# Side-chain choices in a minibinder for a DUF3795 protein

Target sequence: MESLGETLFSQNGQFRKVGSRVKPPDTIDVNMLAPCGLNCMLCYRHLGKKPCPGCRARQSEPDDYQRKCVMRACVMERGLFSCADCVDRPCKRVKAFGKRYRDGYGVDLFGDAARVREIGAEALLREQITAHTCDSCGHLINLHDGICSGCGKQHPIGKGRTRV

Starting binder sequence: GKKEMEKELKEFKERRAEYLIMANAKPEYREEALQLFKEALIELLKKVLGDKGEDLIKQALEAKDIREIVKVERKAIKRVKEAIAQ

Folding the sequences together gives this model.
Amino acid sequence: MESLGETLFSQNGQFRKVGSRVKPPDTIDVNMLAPCGLNCMLCYRHLGKKPCPGCRARQSEPDDYQRKCVMRACVMERGLFSCADCVDRPCKRVKAFGKRYRDGYGVDLFGDAARVREIGAEALLREQITAHTCDSCGHLINLHDGICSGCGKQHPIGKGRTRV
Amino acid sequence: GKKEMEKELKEFKERRAEYLIMANAKPEYREEALQLFKEALIELLKKVLGDKGEDLIKQALEAKDIREIVKVERKAIKRVKEAIAQ
């Protein structure tokens, strides 16, 4: 059934909004690796109602959220690809952000940076997309809450990794 | 003049941004990206600083990877901006 965007559905007596219905891309745009190291293809803002084009999107003006992000601002001012290329790494900002994402969502940004050095951003983003592809409907799973953008199924990802 | 030095710095920053994308995209692109970065940085240093950039040109030539060349670049941009400010 074709969705009218944020069509509600019931799965266990609770209604739940269905997101943007984003499928894994055929080709990887390495600019979807955010300045902070997150995969913008899996961000709740990209998979939401008004899809964010990514924090490094070259064809659009940054929105208010992106303008306020101190990580993005620092990377852009320094002319880097990401915090992983910064000679001052790890700074207090990277340590705090890294701890927040590890503790809150199970994302290892330091390990991801090492993986970029090992296999490159293109391959890392593909690995993450594969790991966040819903086994029920094939759409992308939100890295923050673990909810599939297509069918709404909860996966043990992000905040969902601690739920039963 | 100052206008020309500013133009050279802007053009360098645009070129370098593409080389950083290239270097981060795939491991097999890193050596080519590094050499392109070095060439662009050395060109900037020669055009803007001349003899006053010779130590940084040597450091750029000796850089073995992207992190090392970015370290040299930070020094180079600082010195170029100081030259523009004069």

The target is a DUF3795 domain-containing protein from Bacillota. Its site includes Val30, a stretch from Glu77 to Asp88 containing the hydrophobic Leu80, Phe81 and Val87, and a patch from Val116 to Glu122. The 86-residue binder meets it mainly with helices 1, 2 and 4.

All structures and outcomes here are computed predictions, not measurements. Each design modifies the incumbent, the best design so far, and is compared with it.

## 1. L20M

With L20M, the design ranks level with the incumbent and is not kept. In binder helix 1, Leu20 rests against target Leu80, while methionine reaches target Asp85 instead. The flexible side chain seems simply to trade one contact for another.

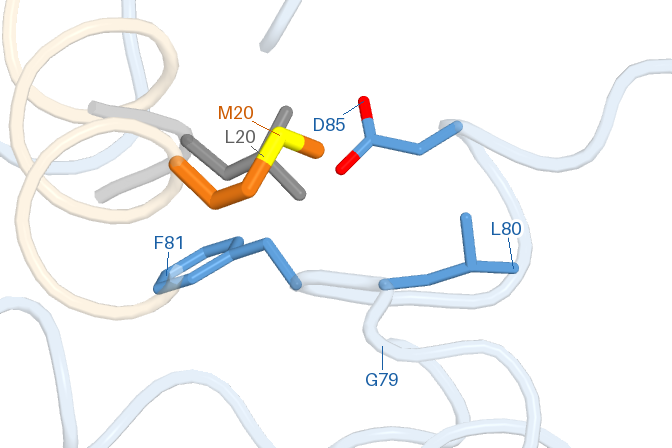
L20M beside target Leu80, Phe81 and Asp85, with the old side chain gray, the new one orange and target residues blue. Dashes in these pictures mark polar contacts in a single prediction; the discussion ignores those that don't recur across predictions.

## 2. E18P and K26Y

Together, E18P and K26Y give a far poorer predicted binder, with no reliable placement on the target. Binder Glu18 and Lys26 had formed salt bridges with target Arg58 and Glu122. Both charges are removed, and proline may also distort helix 1, but the effects cannot be separated.

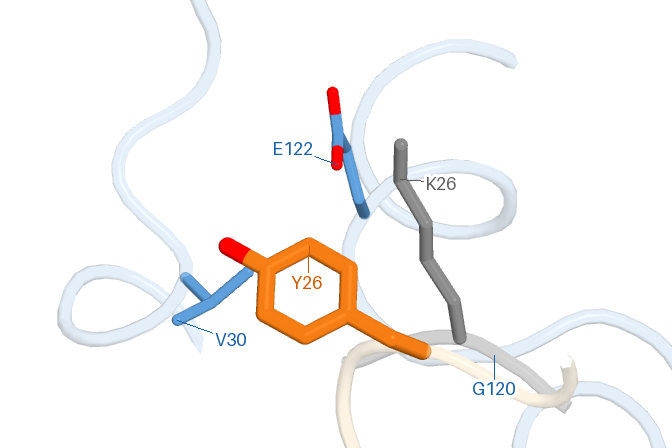
K26Y with target Val30, Gly120 and Glu122.

## 3. N24K and A25H

The design carrying N24K and A25H scores far below the incumbent, and its position on the target is uncertain. At the end of helix 1, binder Asn24 had touched target Phe81 and hydrogen-bonded to Asp85, while binder Ala25 met target Val30. Both also made backbone hydrogen bonds to target Ala121. Larger side chains may disturb this close approach.

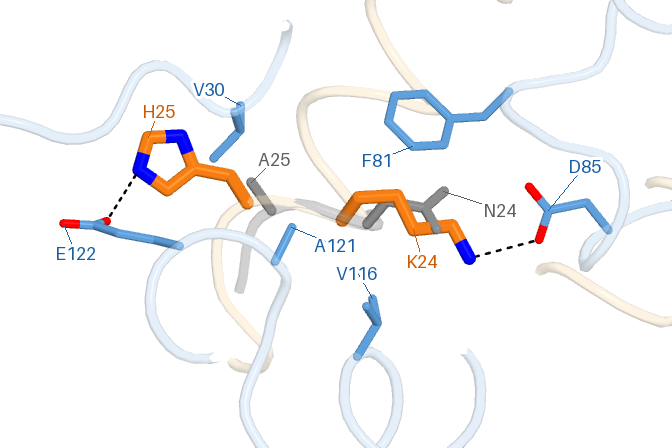
N24K and A25H with target Val30, Phe81, Asp85, Ala121 and Glu122.

## 4. L20Y and N24H

With L20Y and N24H, the modelled interaction gets much weaker. Binder Tyr20 adds target Phe81 to its Leu80 contact, and binder His24 retains the partners of asparagine. Only the contact between binder Ala25 and target Val30 disappears, which hardly explains so large a drop.

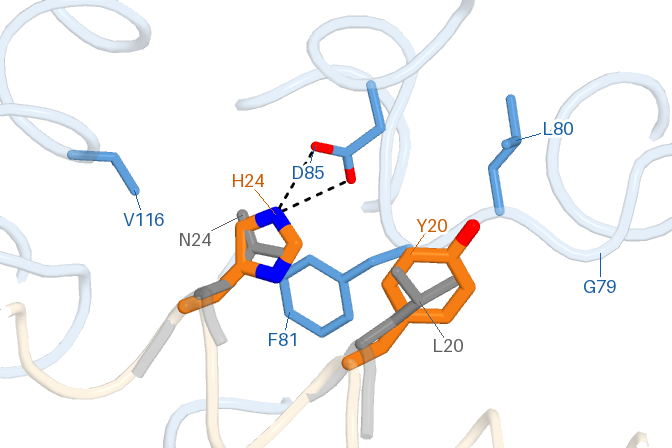
L20Y and N24H with target Leu80, Phe81, Asp85 and Val116.

## 5. R16T and A25L

Combining R16T and A25L produces a design that ranks far lower. Binder Arg16, in helix 1, had hydrogen-bonded to the backbone of target Gly79, whereas the short threonine finds no lasting partner. Binder Leu25 still meets target Val30 but loses the backbone bond to Glu122, and binder Arg74 no longer leans on target Val87. Either substitution could be responsible.

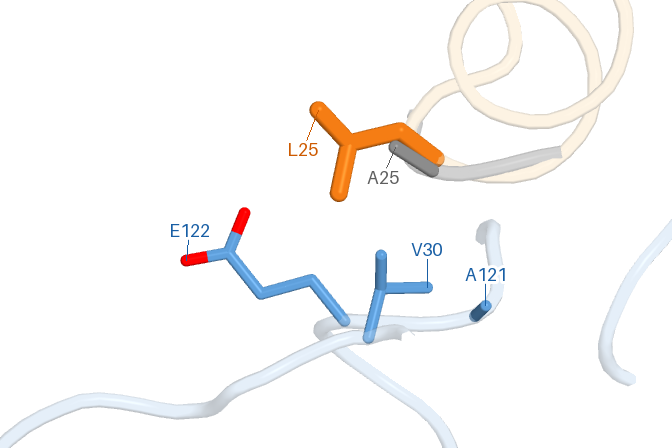
A25L with target Val30, Ala121 and Glu122.

## 6. P27N

P27N makes a poorer predicted binder. At the start of binder helix 2, Pro27 lies against target Ile119 and Gly120. Asparagine keeps Ile119 and bonds to the backbone of target Glu118, but loses Gly120, and contacts from binder helix 4 to target Cys86 and Val87 also lapse. Proline's rigid ring may hold this corner in shape.

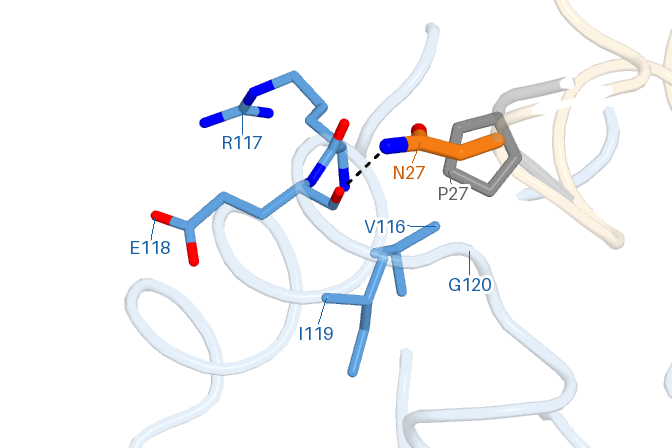
P27N with target Glu118, Ile119 and Gly120.

## 7. E73Q

E73Q scores above the incumbent and replaces it. Binder Glu73, in helix 4, has no consistent partner, but glutamine hydrogen-bonds to the backbone of target Arg78. A plausible reason is that an amide can donate to a backbone carbonyl, which a carboxylate cannot.

Elsewhere, binder Lys81 gains a salt bridge with target Glu77, and binder Ile21 reaches target Val30 and Asn31. Some contacts fade, including the bond from binder Asn24 to target Asp85.

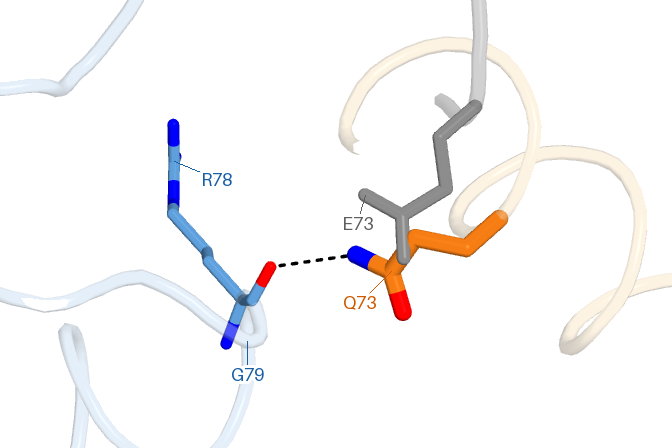
E73Q with target Arg78 and Gly79.

## 8. R16M and I21A

With R16M and I21A, the modelled interaction gets stronger, and both are carried forward. Binder Met16 only grazes target Gly79, where arginine had rested. Binder Ala21 keeps target Phe81 but gives up Val30 and Asn31. Meanwhile, binder Lys13 gains a salt bridge and a backbone hydrogen bond with target Glu77. Less bulk may let helix 1 settle differently, though neither substitution is tested alone.

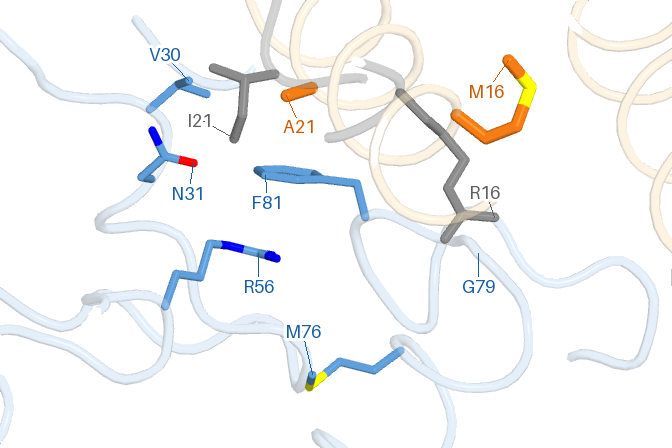
R16M and I21A with target Val30, Asn31, Gly79 and Phe81.

## 9. F37M and R74H

The pair F37M and R74H ranks higher and joins the incumbent. Binder position 37, in helix 2, stays out of regular contact with the target. In helix 4, His74 keeps target Val87 but gives up arginine's salt bridge with Asp88. Binder Ala17 gains a backbone bond to target Gly79, and binder Ile77 meets target Arg78. Closer seating may outweigh the lost bridge, but the credit cannot be divided.

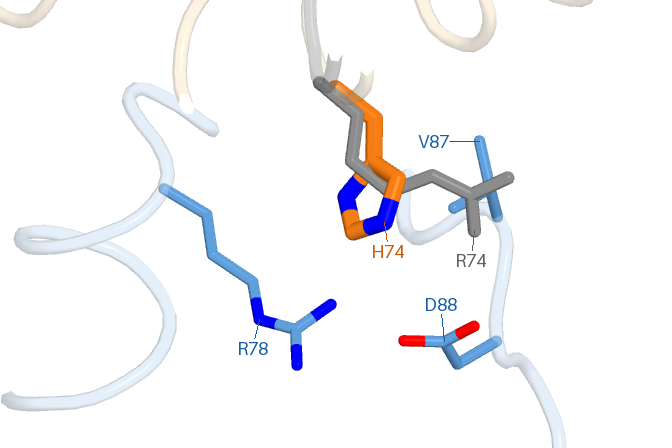
R74H with target Arg78, Val87 and Asp88.

## 10. A21S and V70I

A21S and V70I leave the ranking essentially unchanged, so the incumbent stays. Binder Ser21, still small, touches target Phe81 as alanine does. In helix 4, binder Ile70 lies against target Asp85 and Val87, which valine only brushes, yet the fuller contact brings no net gain.

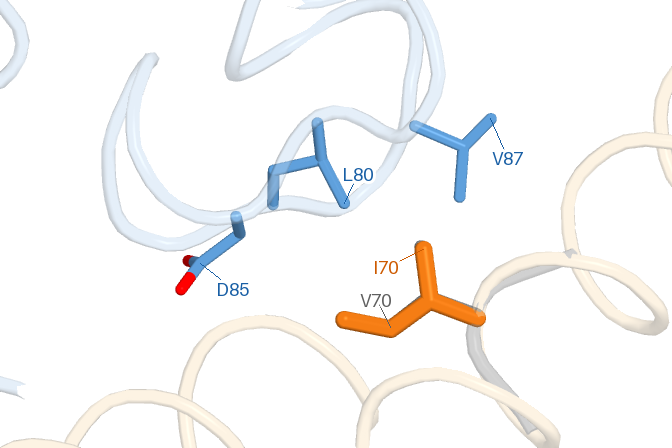
V70I with target Leu80, Asp85 and Val87.

## 11. A21P

With A21P, the design scores far below the incumbent. Proline still touches target Phe81, but binder Ala17 loses its backbone bond to target Gly79, and binder Lys13 loses close contact with target Glu77 and Gly79. Lacking a backbone NH, proline probably bends helix 1 and displaces the preceding turns.

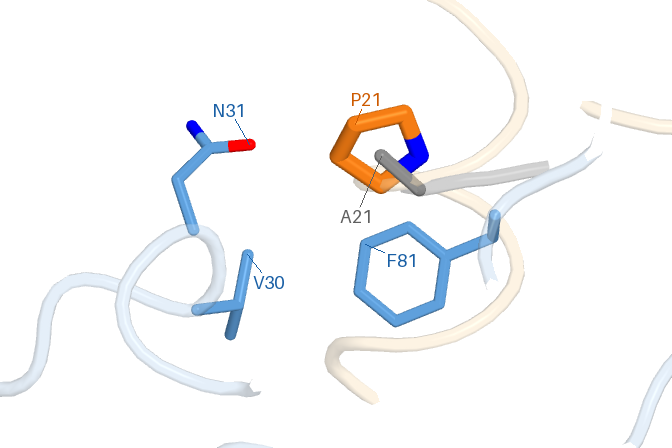
A21P with target Val30, Asn31 and Phe81.

## 12. A25L

A25L alone scores on a par with the incumbent and is not adopted. Binder Leu25 preserves the contact with target Val30 and the backbone bonds to Ala121 and Glu122, while also leaning on Glu122. This tolerance casts suspicion on R16T in design 5, although the surrounding binder has since changed.

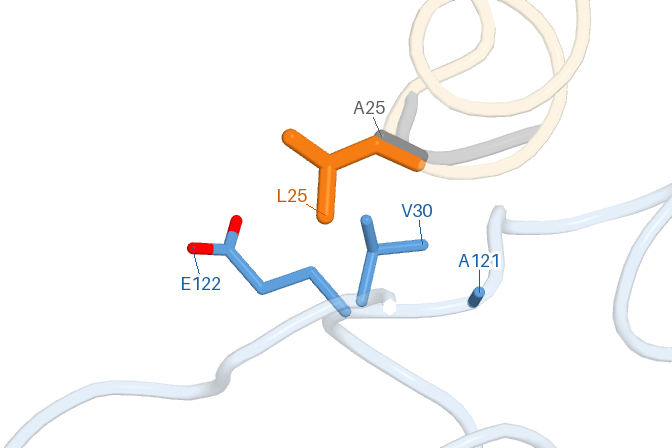
A25L with target Val30, Ala121 and Glu122.

## 13. K13V and K26Q

With K13V and K26Q, the modelled interaction holds steady, and the incumbent remains. Binder Val13 keeps target Gly79 but loses lysine's contacts with Glu77. In the binder's loop, Gln26 replaces the salt bridge to target Glu122 with a hydrogen bond. Neither lysine's charge appears essential here.

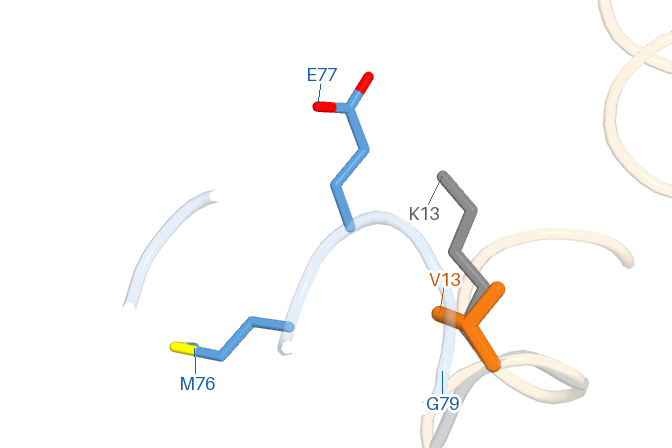
K13V with target Met76, Glu77 and Gly79.

## 14. A17W and A21E

The design with A17W and A21E ranks lower. Binder Trp17 reaches target Asn31, Arg58 and Phe81 but loses the backbone bond to Gly79. Binder Glu21 adds target Val30 and a hydrogen bond to Asn31, while binder Leu20 leaves target Asp85. Despite the new contacts, the added bulk may prop helix 1 away from the target loop.

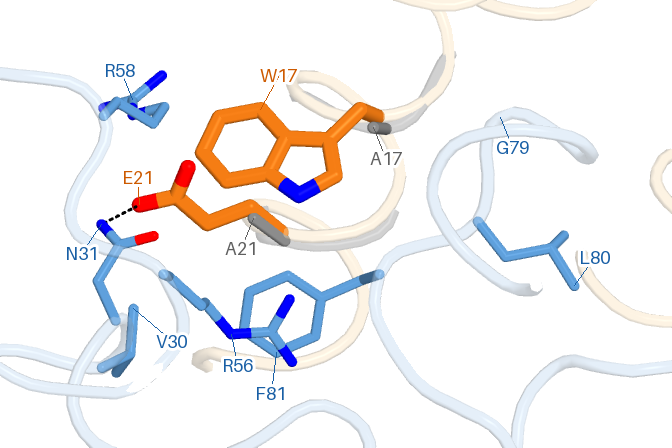
A17W and A21E with target Val30, Asn31, Arg58, Gly79 and Phe81.

## 15. D55E and H74F

D55E and H74F yield a comparable predicted binder and are not retained. Binder position 55, in helix 3, engages the target with neither side chain. Binder Phe74 extends histidine's contact with target Val87 to Arg78, Leu80 and Cys86, and binder Glu18 regains its bridge to target Arg58. The contacts do not explain why no gain follows.

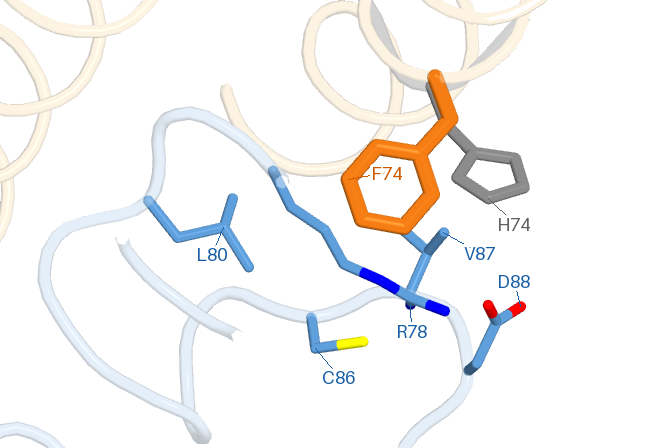
H74F with target Arg78, Leu80, Cys86 and Val87.

## What the predictions favor

The best design is design 9, carrying R16M, I21A, F37M, E73Q and R74H. It ranks far above the start, with a confidently modelled interface.

Final binder sequence: GKKEMEKELKEFKERMAEYLAMANAKPEYREEALQLMKEALIELLKKVLGDKGEDLIKQALEAKDIREIVKVQHKAIKRVKEAIAQ

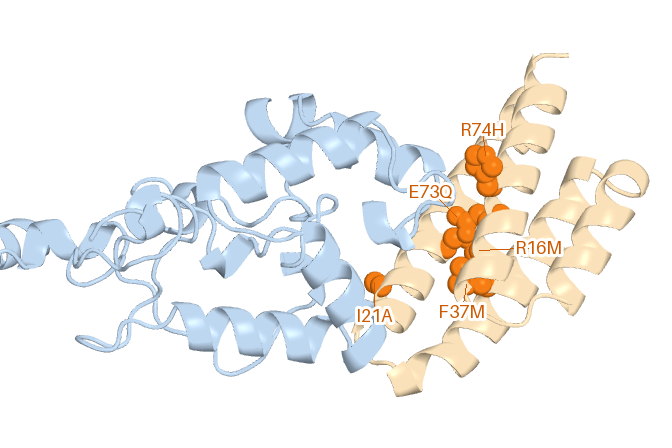
The whole final complex, with the target pale blue, the binder pale orange and side chains that differ from the start as orange spheres.

Along binder helix 1, the predictions favor small residues at 17 and 21, beside target Gly79 and Phe81. They also favor an aliphatic or methionine side chain at 20, near target Leu80 and Asp85, and Asn24 against target Phe81 and Asp85. Binder position 25 accepts alanine or leucine, with its backbone bonded to target Ala121 and Glu122. Binder Pro27 suits target Ile119 and Gly120, while binder Arg30 bonds to the backbone of target Val116 and Arg117.

On helix 4, the clearest preference is glutamine over glutamate at 73, facing the backbone of target Arg78 and Gly79. Histidine or phenylalanine at binder position 74 can cover target Val87.

The predictions argue against proline within helix 1 and against replacing Pro27 with asparagine. On the evidence of paired substitutions, they also disfavor bulk at 17 and 21 together, and larger residues at 24. Preserving the close backbone fit appears to matter more than adding side-chain contacts or salt bridges.